User: How does an antibody grip a patch of loops where arginines and aspartates lie side by side around a phenylalanine? The target is a pentapeptide repeat-containing protein from an unclassified Microcoleus, possibly just one domain of it.

Target: MSTLTLASTDLSGSVLIGARISNSNFRKANLTNTNLDGADLRFSDLRDANLSNANLRNANMDGASLDRASMAGTTMSDGRKNQ

Starting Fv: VH: DVQLQESGPSLVKPSQTLSLTCSVTGDSNSIKVWSWIRKFPGNRLEYMGYVTHRGYTGYNPSLKSRISITRDTSKNQYYLDLNSVTTEDTATYYCANYGGVYWGQGTLVTVSA VL: DIVLTQSPATLSVTPGNSVSLSCRASQSIDDKLHWYQQKSHESPRLLIKYASTLLSGIPSRFSGSGSGTDFTLSINSVETEDFGMYFCQQNLEDVLTFGGGTKLEIK

The two are predicted to dock like this:
Amino acid sequence: MSTLTLASTDLSGSVLIGARISNSNFRKANLTNTNLDGADLRFSDLRDANLSNANLRNANMDGASLDRASMAGTTMSDGRKNQ
Amino acid sequence: DVQLQESGPSLVKPSQTLSLTCSVTGDSNSIKVWSWIRKFPGNRLEYMGYVTHRGYTGYNPSLKSRISITRDTSKNQYYLDLNSVTTEDTATYYCANYGGVYWGQGTLVTVSA
Amino acid sequence: DIVLTQSPATLSVTPGNSVSLSCRASQSIDDKLHWYQQKSHESPRLLIKYASTLLSGIPSRFSGSGSGTDFTLSINSVETEDFGMYFCQQNLEDVLTFGGGTKLEIK
Repeated sequence: MSTLTLASTDLSGSVLIGARISNSNFRKANLTNTNLDGADLRFSDLRDANLSNANLRNANMDGASLDRASMAGTTMSDGRKNQ
Repeated sequence: DVQLQESGPSLVKPSQTLSLTCSVTGDSNSIKVWSWIRKFPGNRLEYMGYVTHRGYTGYNPSLKSRISITRDTSKNQYYLDLNSVTTEDTATYYCANYGGVYWGQGTLVTVSA
Repeated sequence: DIVLTQSPATLSVTPGNSVSLSCRASQSIDDKLHWYQQKSHESPRLLIKYASTLLSGIPSRFSGSGSGTDFTLSINSVETEDFGMYFCQQNLEDVLTFGGGTKLEIK
């Protein structure tokens, strides 16, 4: 498992396709417009993160915390676009 | 709502494998990670491990050589196998979702000759 | 290898009085500490998640505080239904661990 501390960081527009970022701290991170296609986000803390317009297609979000995360325009893991 | 129920033997002999089933009913589609926990005589809780709906597992290191947690998503059932039991494995066994909101009622398993 | 130490092991209280239960982590776990209640012959019940967030349906006399290594569960004006075991649980690592528990009993 990968563990990263990225709380409150600006990762907007980043390409994170297939990234191994399980058990990682993204609390309050700016993940707008990121490409997280196929990323492993298991057990990661995404509370208060901004995932607006992010691409989470095929991402594994099992056990992740999403309380108060922003998801407007986000492509969900099944390919559906939120909002 | 979501209901969990443990089932399996109440008495197991030393050196055997303890096998339990967690059956889940109700609207559980949003729950992706399932846990096994046990409570010893003397009221100590031990987290045993989890399985995800995709089949990934994590186990308590003290049990790692003896424990297996599996699932059958078509039956919405989750299984605990604990090999080579001793009397120290006597406990009440619970299944729960990972977030700890939903718990089974618990099943007492006694290990004795 | 995160160890949670709860104190005291037993706390005797007269209903109507307030109490505080301590949980201390062996390393910083940020706010990733949950509190459970377990009464005799019942399954554990989640009271508080992430150190201070009270779950829906839990009476407001329960509250939690702390971060890092030192955490407190407070019960303002204990009621007879509150007696039982209280456990803290860390959620920093994917394989969770529980503290040893505090027994809250009538004085």

Reply: It has to complement both kinds of charge while covering the ring. All structures and effects on binding here are computed, with outcomes drawn from an interface score rather than an experiment. H: and L: mark the binder's heavy and light chains, target residues have no prefix, and numbering is sequential along each chain.

Initially, H:V33, H:Y50, H:Y98 and L:D94 surround F43, and H:H53 hydrogen-bonds to D62. Salt bridges join L:D31 to R27 and R47, L:K32 to D45, and L:K49 to D67. Each candidate is compared with the reference, the best design so far.

User: What does H:Y50D+H:Y56N do?

Reply: It is predicted to be strongly deleterious. These CDR-H2 tyrosines lie against F43 and R42, respectively, and small polar replacements probably cannot supply the same broad surfaces. The candidate has no reliable pose, so its new contacts are unknown.

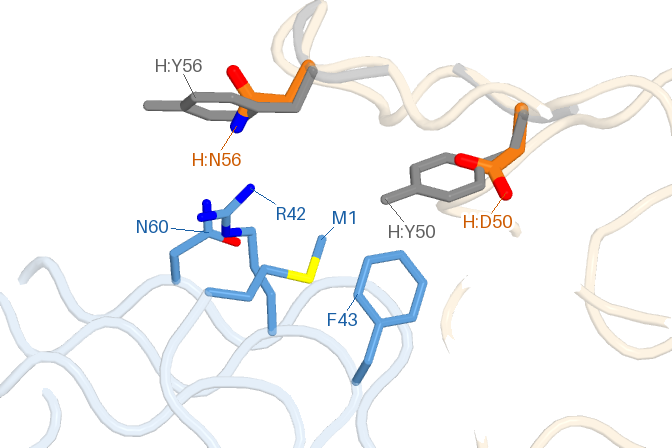
H:Y50D+H:Y56N overlaid on the reference pose near R42 and F43, with old side chains gray, new ones orange and target residues blue. Throughout, dashed lines are the polar contacts of just the one model drawn; a bond that most other predictions lack is treated as absent in the text.

User: And H:R54N+H:Y56F+L:N91R?

Reply: This is predicted to be neutral, so the reference stays. H:F56 rests on R42 as the tyrosine does, suggesting that the hydroxyl is dispensable. H:N54 only grazes N60 and D62, whereas the arginine packs against N60. Neither residue at L:91 makes a lasting target contact.

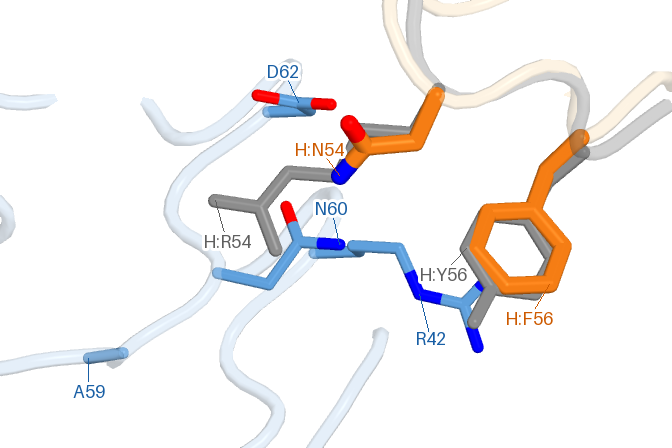
H:R54N+H:Y56F beside R42, N60 and D62.

User: What about H:Y56K+H:Y98L+L:Y50L?

Reply: It is far inferior by the score, and its placement is uncertain. The rings that meet R42, F43 and R47 all go, along with the L:Y50 hydroxyl that can bond to S65. Lysine near R42 may add repulsion.

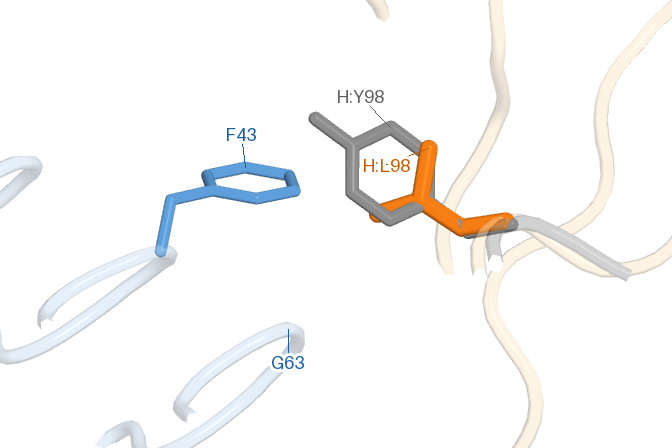
H:Y98L overlaid on the reference pose near F43 and G63.

User: How does H:T52N+H:Y56P+L:D94N fare?

Reply: The prediction is strongly deleterious, with no dependable pose. In the reference, H:T52 brushes F43 and D62, H:Y56 meets R42, and L:D94 touches M1 and F43. Proline could distort CDR-H2, but its effect is not isolated.

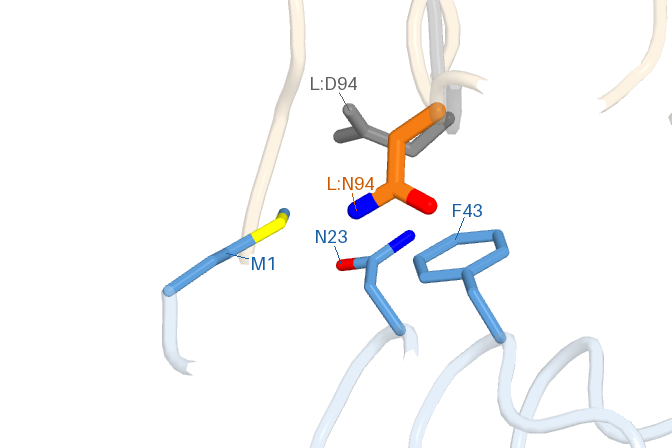
L:D94N superimposed on the reference pose beside M1, N23 and F43.

User: What follows from H:V33T+H:T52K+L:K32N?

Reply: This candidate is far inferior by the score and cannot be placed with confidence. It makes the valine against F43 and D62 polar, puts a long cation at H:52, and removes the charge paired with D45. Any of these could contribute.

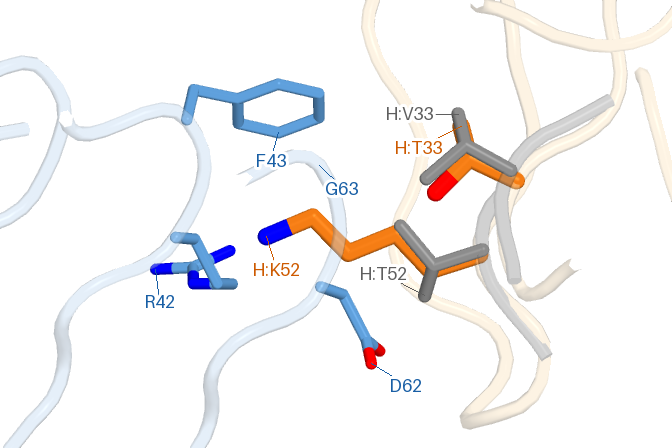
H:V33T+H:T52K overlaid on the reference pose near F43 and D62.

User: And H:Y50N+L:D31S+L:K32T?

Reply: It is predicted to be highly deleterious. No trustworthy pose emerges, plausibly because a ring against F43 disappears together with the CDR-L1 charges that pair with R27, R47 and D45. Serine and threonine can hydrogen-bond but cannot form salt bridges.

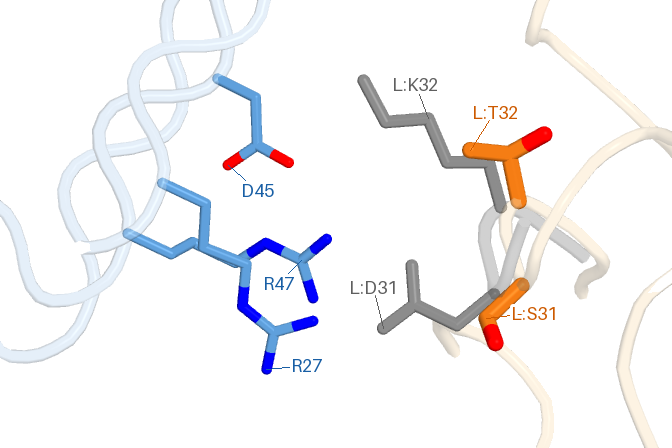
L:D31S+L:K32T laid onto the reference pose near R27, D45 and R47.

User: What happens with H:K32N+H:R54Y+L:Y50A?

Reply: By the score it is far inferior, and its contacts are unresolved. The original residues lie against D62, N60 and R47, respectively. Alanine at L:50 offers little surface for R47 and no side-chain bond to S65, though the heavy-chain substitutions may matter too.

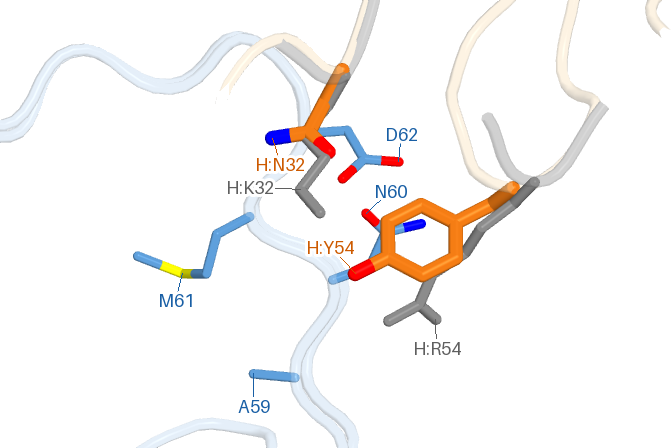
H:K32N+H:R54Y overlaid on the reference pose beside N60 and D62.

User: How about H:Y56E+H:G99D+L:Y50W?

Reply: This is predicted to be beneficial, and all three substitutions enter the reference. H:E56 retains the packing against R42 and adds a salt bridge to it, plus a hydrogen bond to N60. That pairing plausibly outweighs the nearby like charge of D62.

L:W50 lies against R47 and S65 without the tyrosine's hydrogen bond, while H:99 has no steady target contact before or after. Elsewhere, L:K32 loses its packing against D45. The gain belongs to the combination.

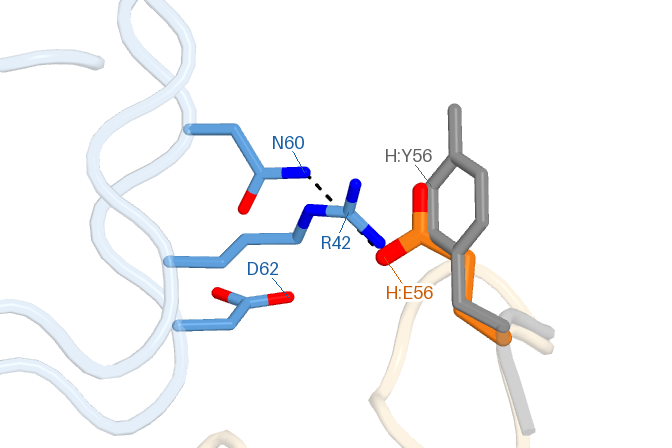
H:Y56E with R42, N60 and D62.

User: What does H:T52G+H:H53S do?

Reply: It is far superior by the score and becomes the reference. H:T52 packs against D62, whereas glycine scarcely reaches it. H:S53 keeps a hydrogen bond to D62, as histidine has, and adds one involving the backbone. H:R54 also gains a bond to the N58 backbone.

Smaller residues may let CDR-H2 settle around the carboxylate, apparently compensating for the lost packing of H:K32 on D62 and H:V33 on F43.

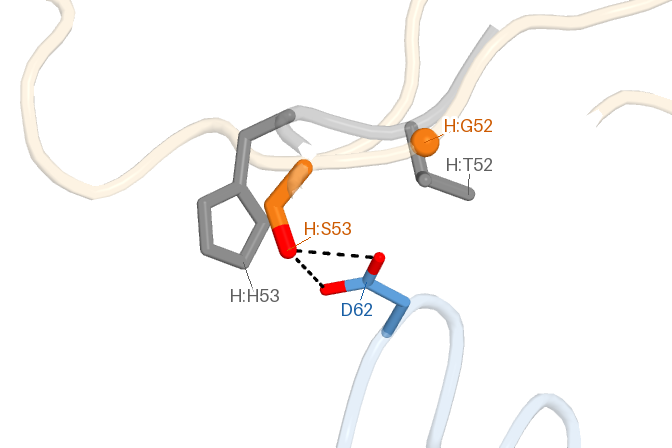
H:T52G+H:H53S next to D62.

User: And H:G52R+H:Y98S+L:L92F?

Reply: A strongly deleterious effect is predicted, without a credible pose. Arginine may crowd the space beside D62, and serine removes the CDR-H3 ring from F43. L:L92 has no steady target contact to lose.

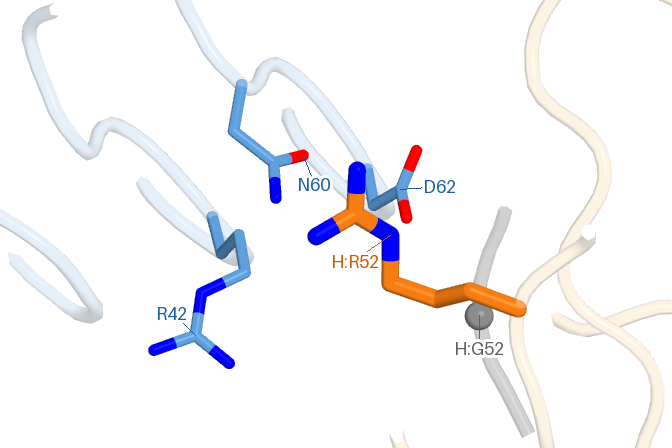
H:G52R superimposed on the reference pose near R42, N60 and D62.

User: What about H:Y50L+L:K32A+L:D94P?

Reply: It is far inferior by the score. H:L50 and L:P94 both still touch F43, but L:A32 loses the lysine's packing and salt bridge with D45. That is the clearest loss, although leucine and proline may also fit less well. A gained L:K49 bridge to D67 does not rescue the candidate.

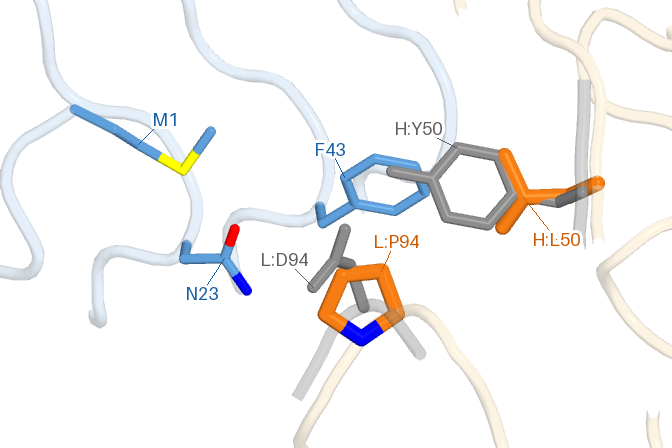
H:Y50L+L:D94P around M1, N23 and F43.

User: How does L:D30N+L:D31N+L:K32R compare?

Reply: It is predicted to be severely deleterious, leaving the pose in doubt. Arginine preserves the positive charge that faces D45, but L:N31 lacks the negative charge that pairs with R27 and R47. L:D30 has no persistent partner in the reference.

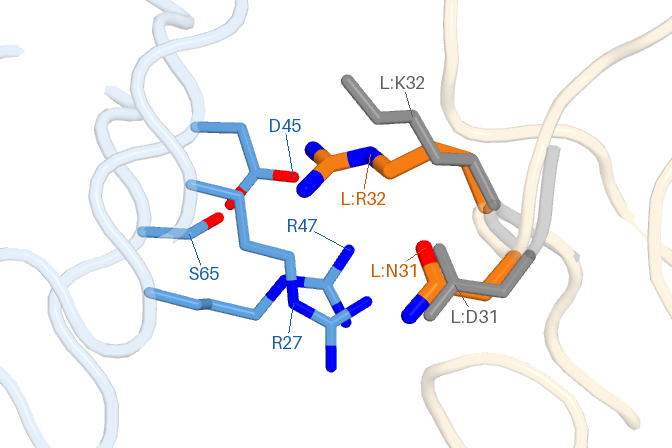
L:D31N+L:K32R overlaid on the reference pose near R27, D45 and R47.

User: And H:S53W+H:Y98F?

Reply: The score rates it far inferior, and no reliable pose results. Tryptophan is probably too bulky where serine bonds to D62. Phenylalanine keeps a ring for F43 and looks the milder change, but the two are not separated here.

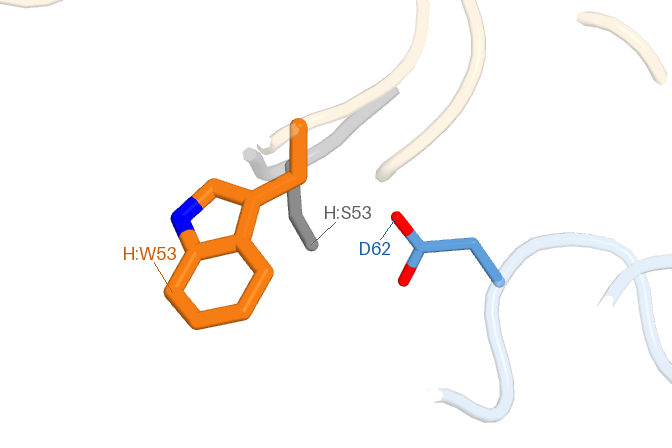
H:S53W beside D62.

User: What comes of H:R54N+H:E56G+L:L92Y?

Reply: This is predicted to be strongly deleterious. H:N54 gives up the arginine's bonds to the N58 and A59 backbone and only skims N60 and D62. H:G56 loses both the R42 bridge and the N60 bond, while L:92 still makes no steady contact. H:R54N also appears in the earlier neutral candidate, which points toward the glutamate loss, but that earlier reference lacks the arginine's backbone bonds.

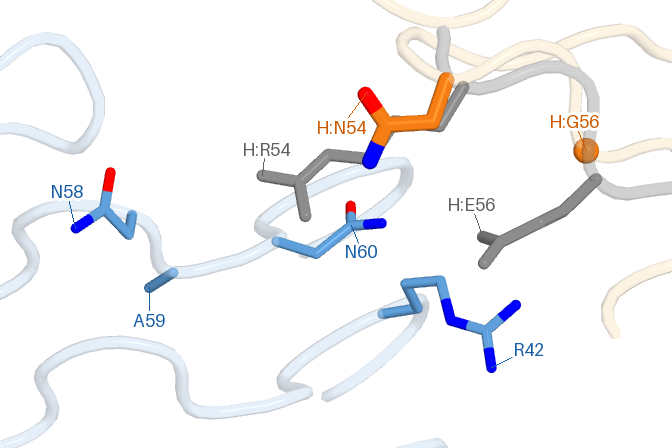
H:R54N+H:E56G with R42, N58, A59 and N60.

User: What about H:G52A+H:E56A?

Reply: It is far inferior by the score. H:A56 hardly reaches R42 and loses the salt bridge and N60 bond. H:A52 now presses on D62, while the bonds from H:S53 to D62 and H:R54 to N58 vanish. Even a methyl group may therefore displace the loop. H:K32 and H:V33 regain their packing on D62 and F43, without making up the difference.

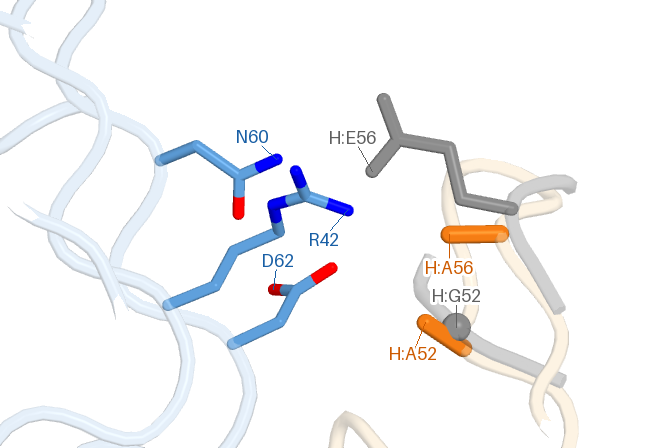
H:G52A+H:E56A near R42, N60 and D62.

User: And L:D30N+L:D31N on their own?

Reply: The pair is predicted to be highly deleterious, with no settled pose even though L:K32 is intact. Asparagine is about the size of aspartate, so charge is the likely cause, especially at L:31, which bridges R27 and R47.

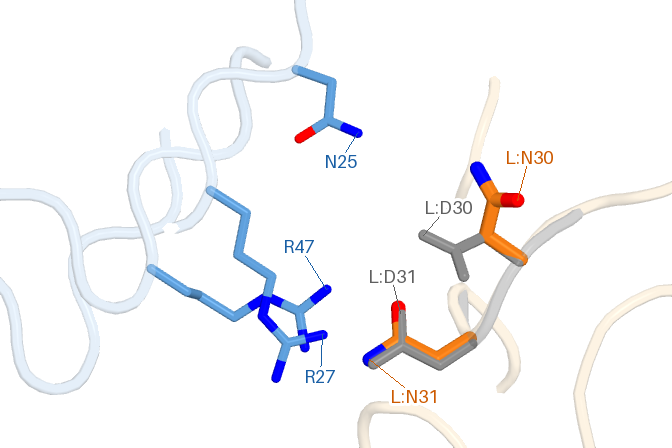
L:D30N+L:D31N laid onto the reference pose near N25, R27 and R47.

User: How does H:Y98F+L:D31E+L:E93Q fare?

Reply: It is inferior by the score, though less drastically. H:F98 still meets F43, L:93 stays without a steady partner, and H:K32 and H:V33 regain packing. L:E31 keeps both arginine bridges but brings its longer side chain near D45, so repulsion may contribute.

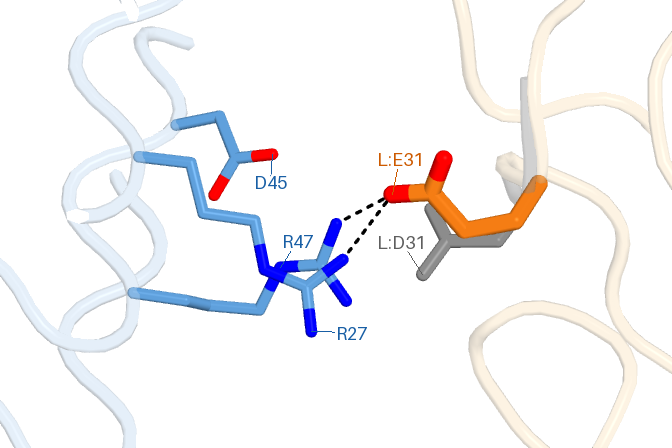
L:D31E among R27, D45 and R47.

User: What does H:N29I+L:T53D+L:D94E do?

Reply: It is predicted to be beneficial and becomes the reference. L:D53 forms a salt bridge with R68, where threonine has no steady contact. L:E94 stays against F43 and adds a hydrogen bond to N23, presumably through its longer reach. The L:K49 bridge to D67 also returns. H:29 has no lasting target contact in either form, so the contacts do not explain any contribution from it.

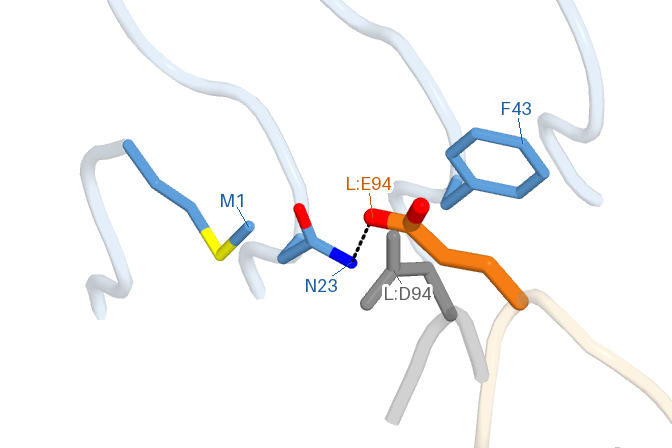
L:D94E beside M1, N23 and F43.

User: Which design is best overall?

Reply: The current reference, which is far superior to the start by the score and has a confidently predicted interface. It carries H:N29I+H:T52G+H:H53S+H:Y56E+H:G99D+L:Y50W+L:T53D+L:D94E.

Its sequence: VH: DVQLQESGPSLVKPSQTLSLTCSVTGDSISIKVWSWIRKFPGNRLEYMGYVGSRGETGYNPSLKSRISITRDTSKNQYYLDLNSVTTEDTATYYCANYDGVYWGQGTLVTVSA VL: DIVLTQSPATLSVTPGNSVSLSCRASQSIDDKLHWYQQKSHESPRLLIKWASDLLSGIPSRFSGSGSGTDFTLSINSVETEDFGMYFCQQNLEEVLTFGGGTKLEIK

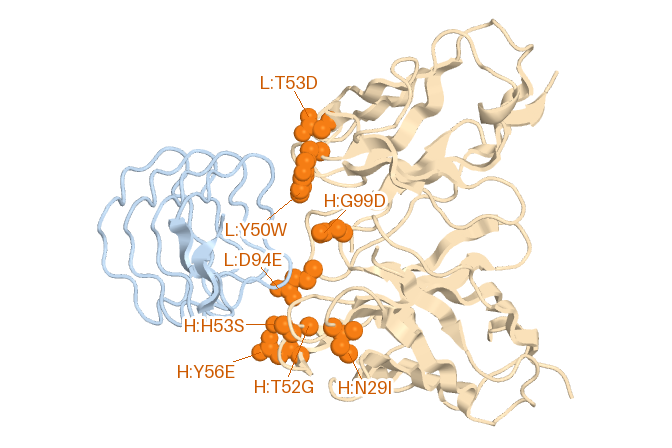
The whole final complex, with the target pale blue, the binder pale orange and side chains that differ from the start as orange spheres.

User: What does this target want from a binder?

Reply: The predictions favor charges matched position by position: acids at H:56 for R42, L:31 for R27 and R47, and L:53 for R68, with lysines at L:32 for D45 and L:49 for D67. Around D62, they favor glycine at H:52, a small hydrogen-bonding serine at H:53 and packing from H:V33, while H:R54 reaches the neighboring target backbone. The best model covers F43 with H:Y50, H:Y98 and L:E94, which also bonds to N23. Its L:W50 lies against R47 and S65 and bonds to D67.

Because substitutions come in groups, these individual preferences are inferences. With that caveat, the predictions disfavor adding bulk at H:52 or H:53, stripping the rings around F43, lengthening L:D31 toward D45, and neutralizing H:E56, L:D31 or L:K32.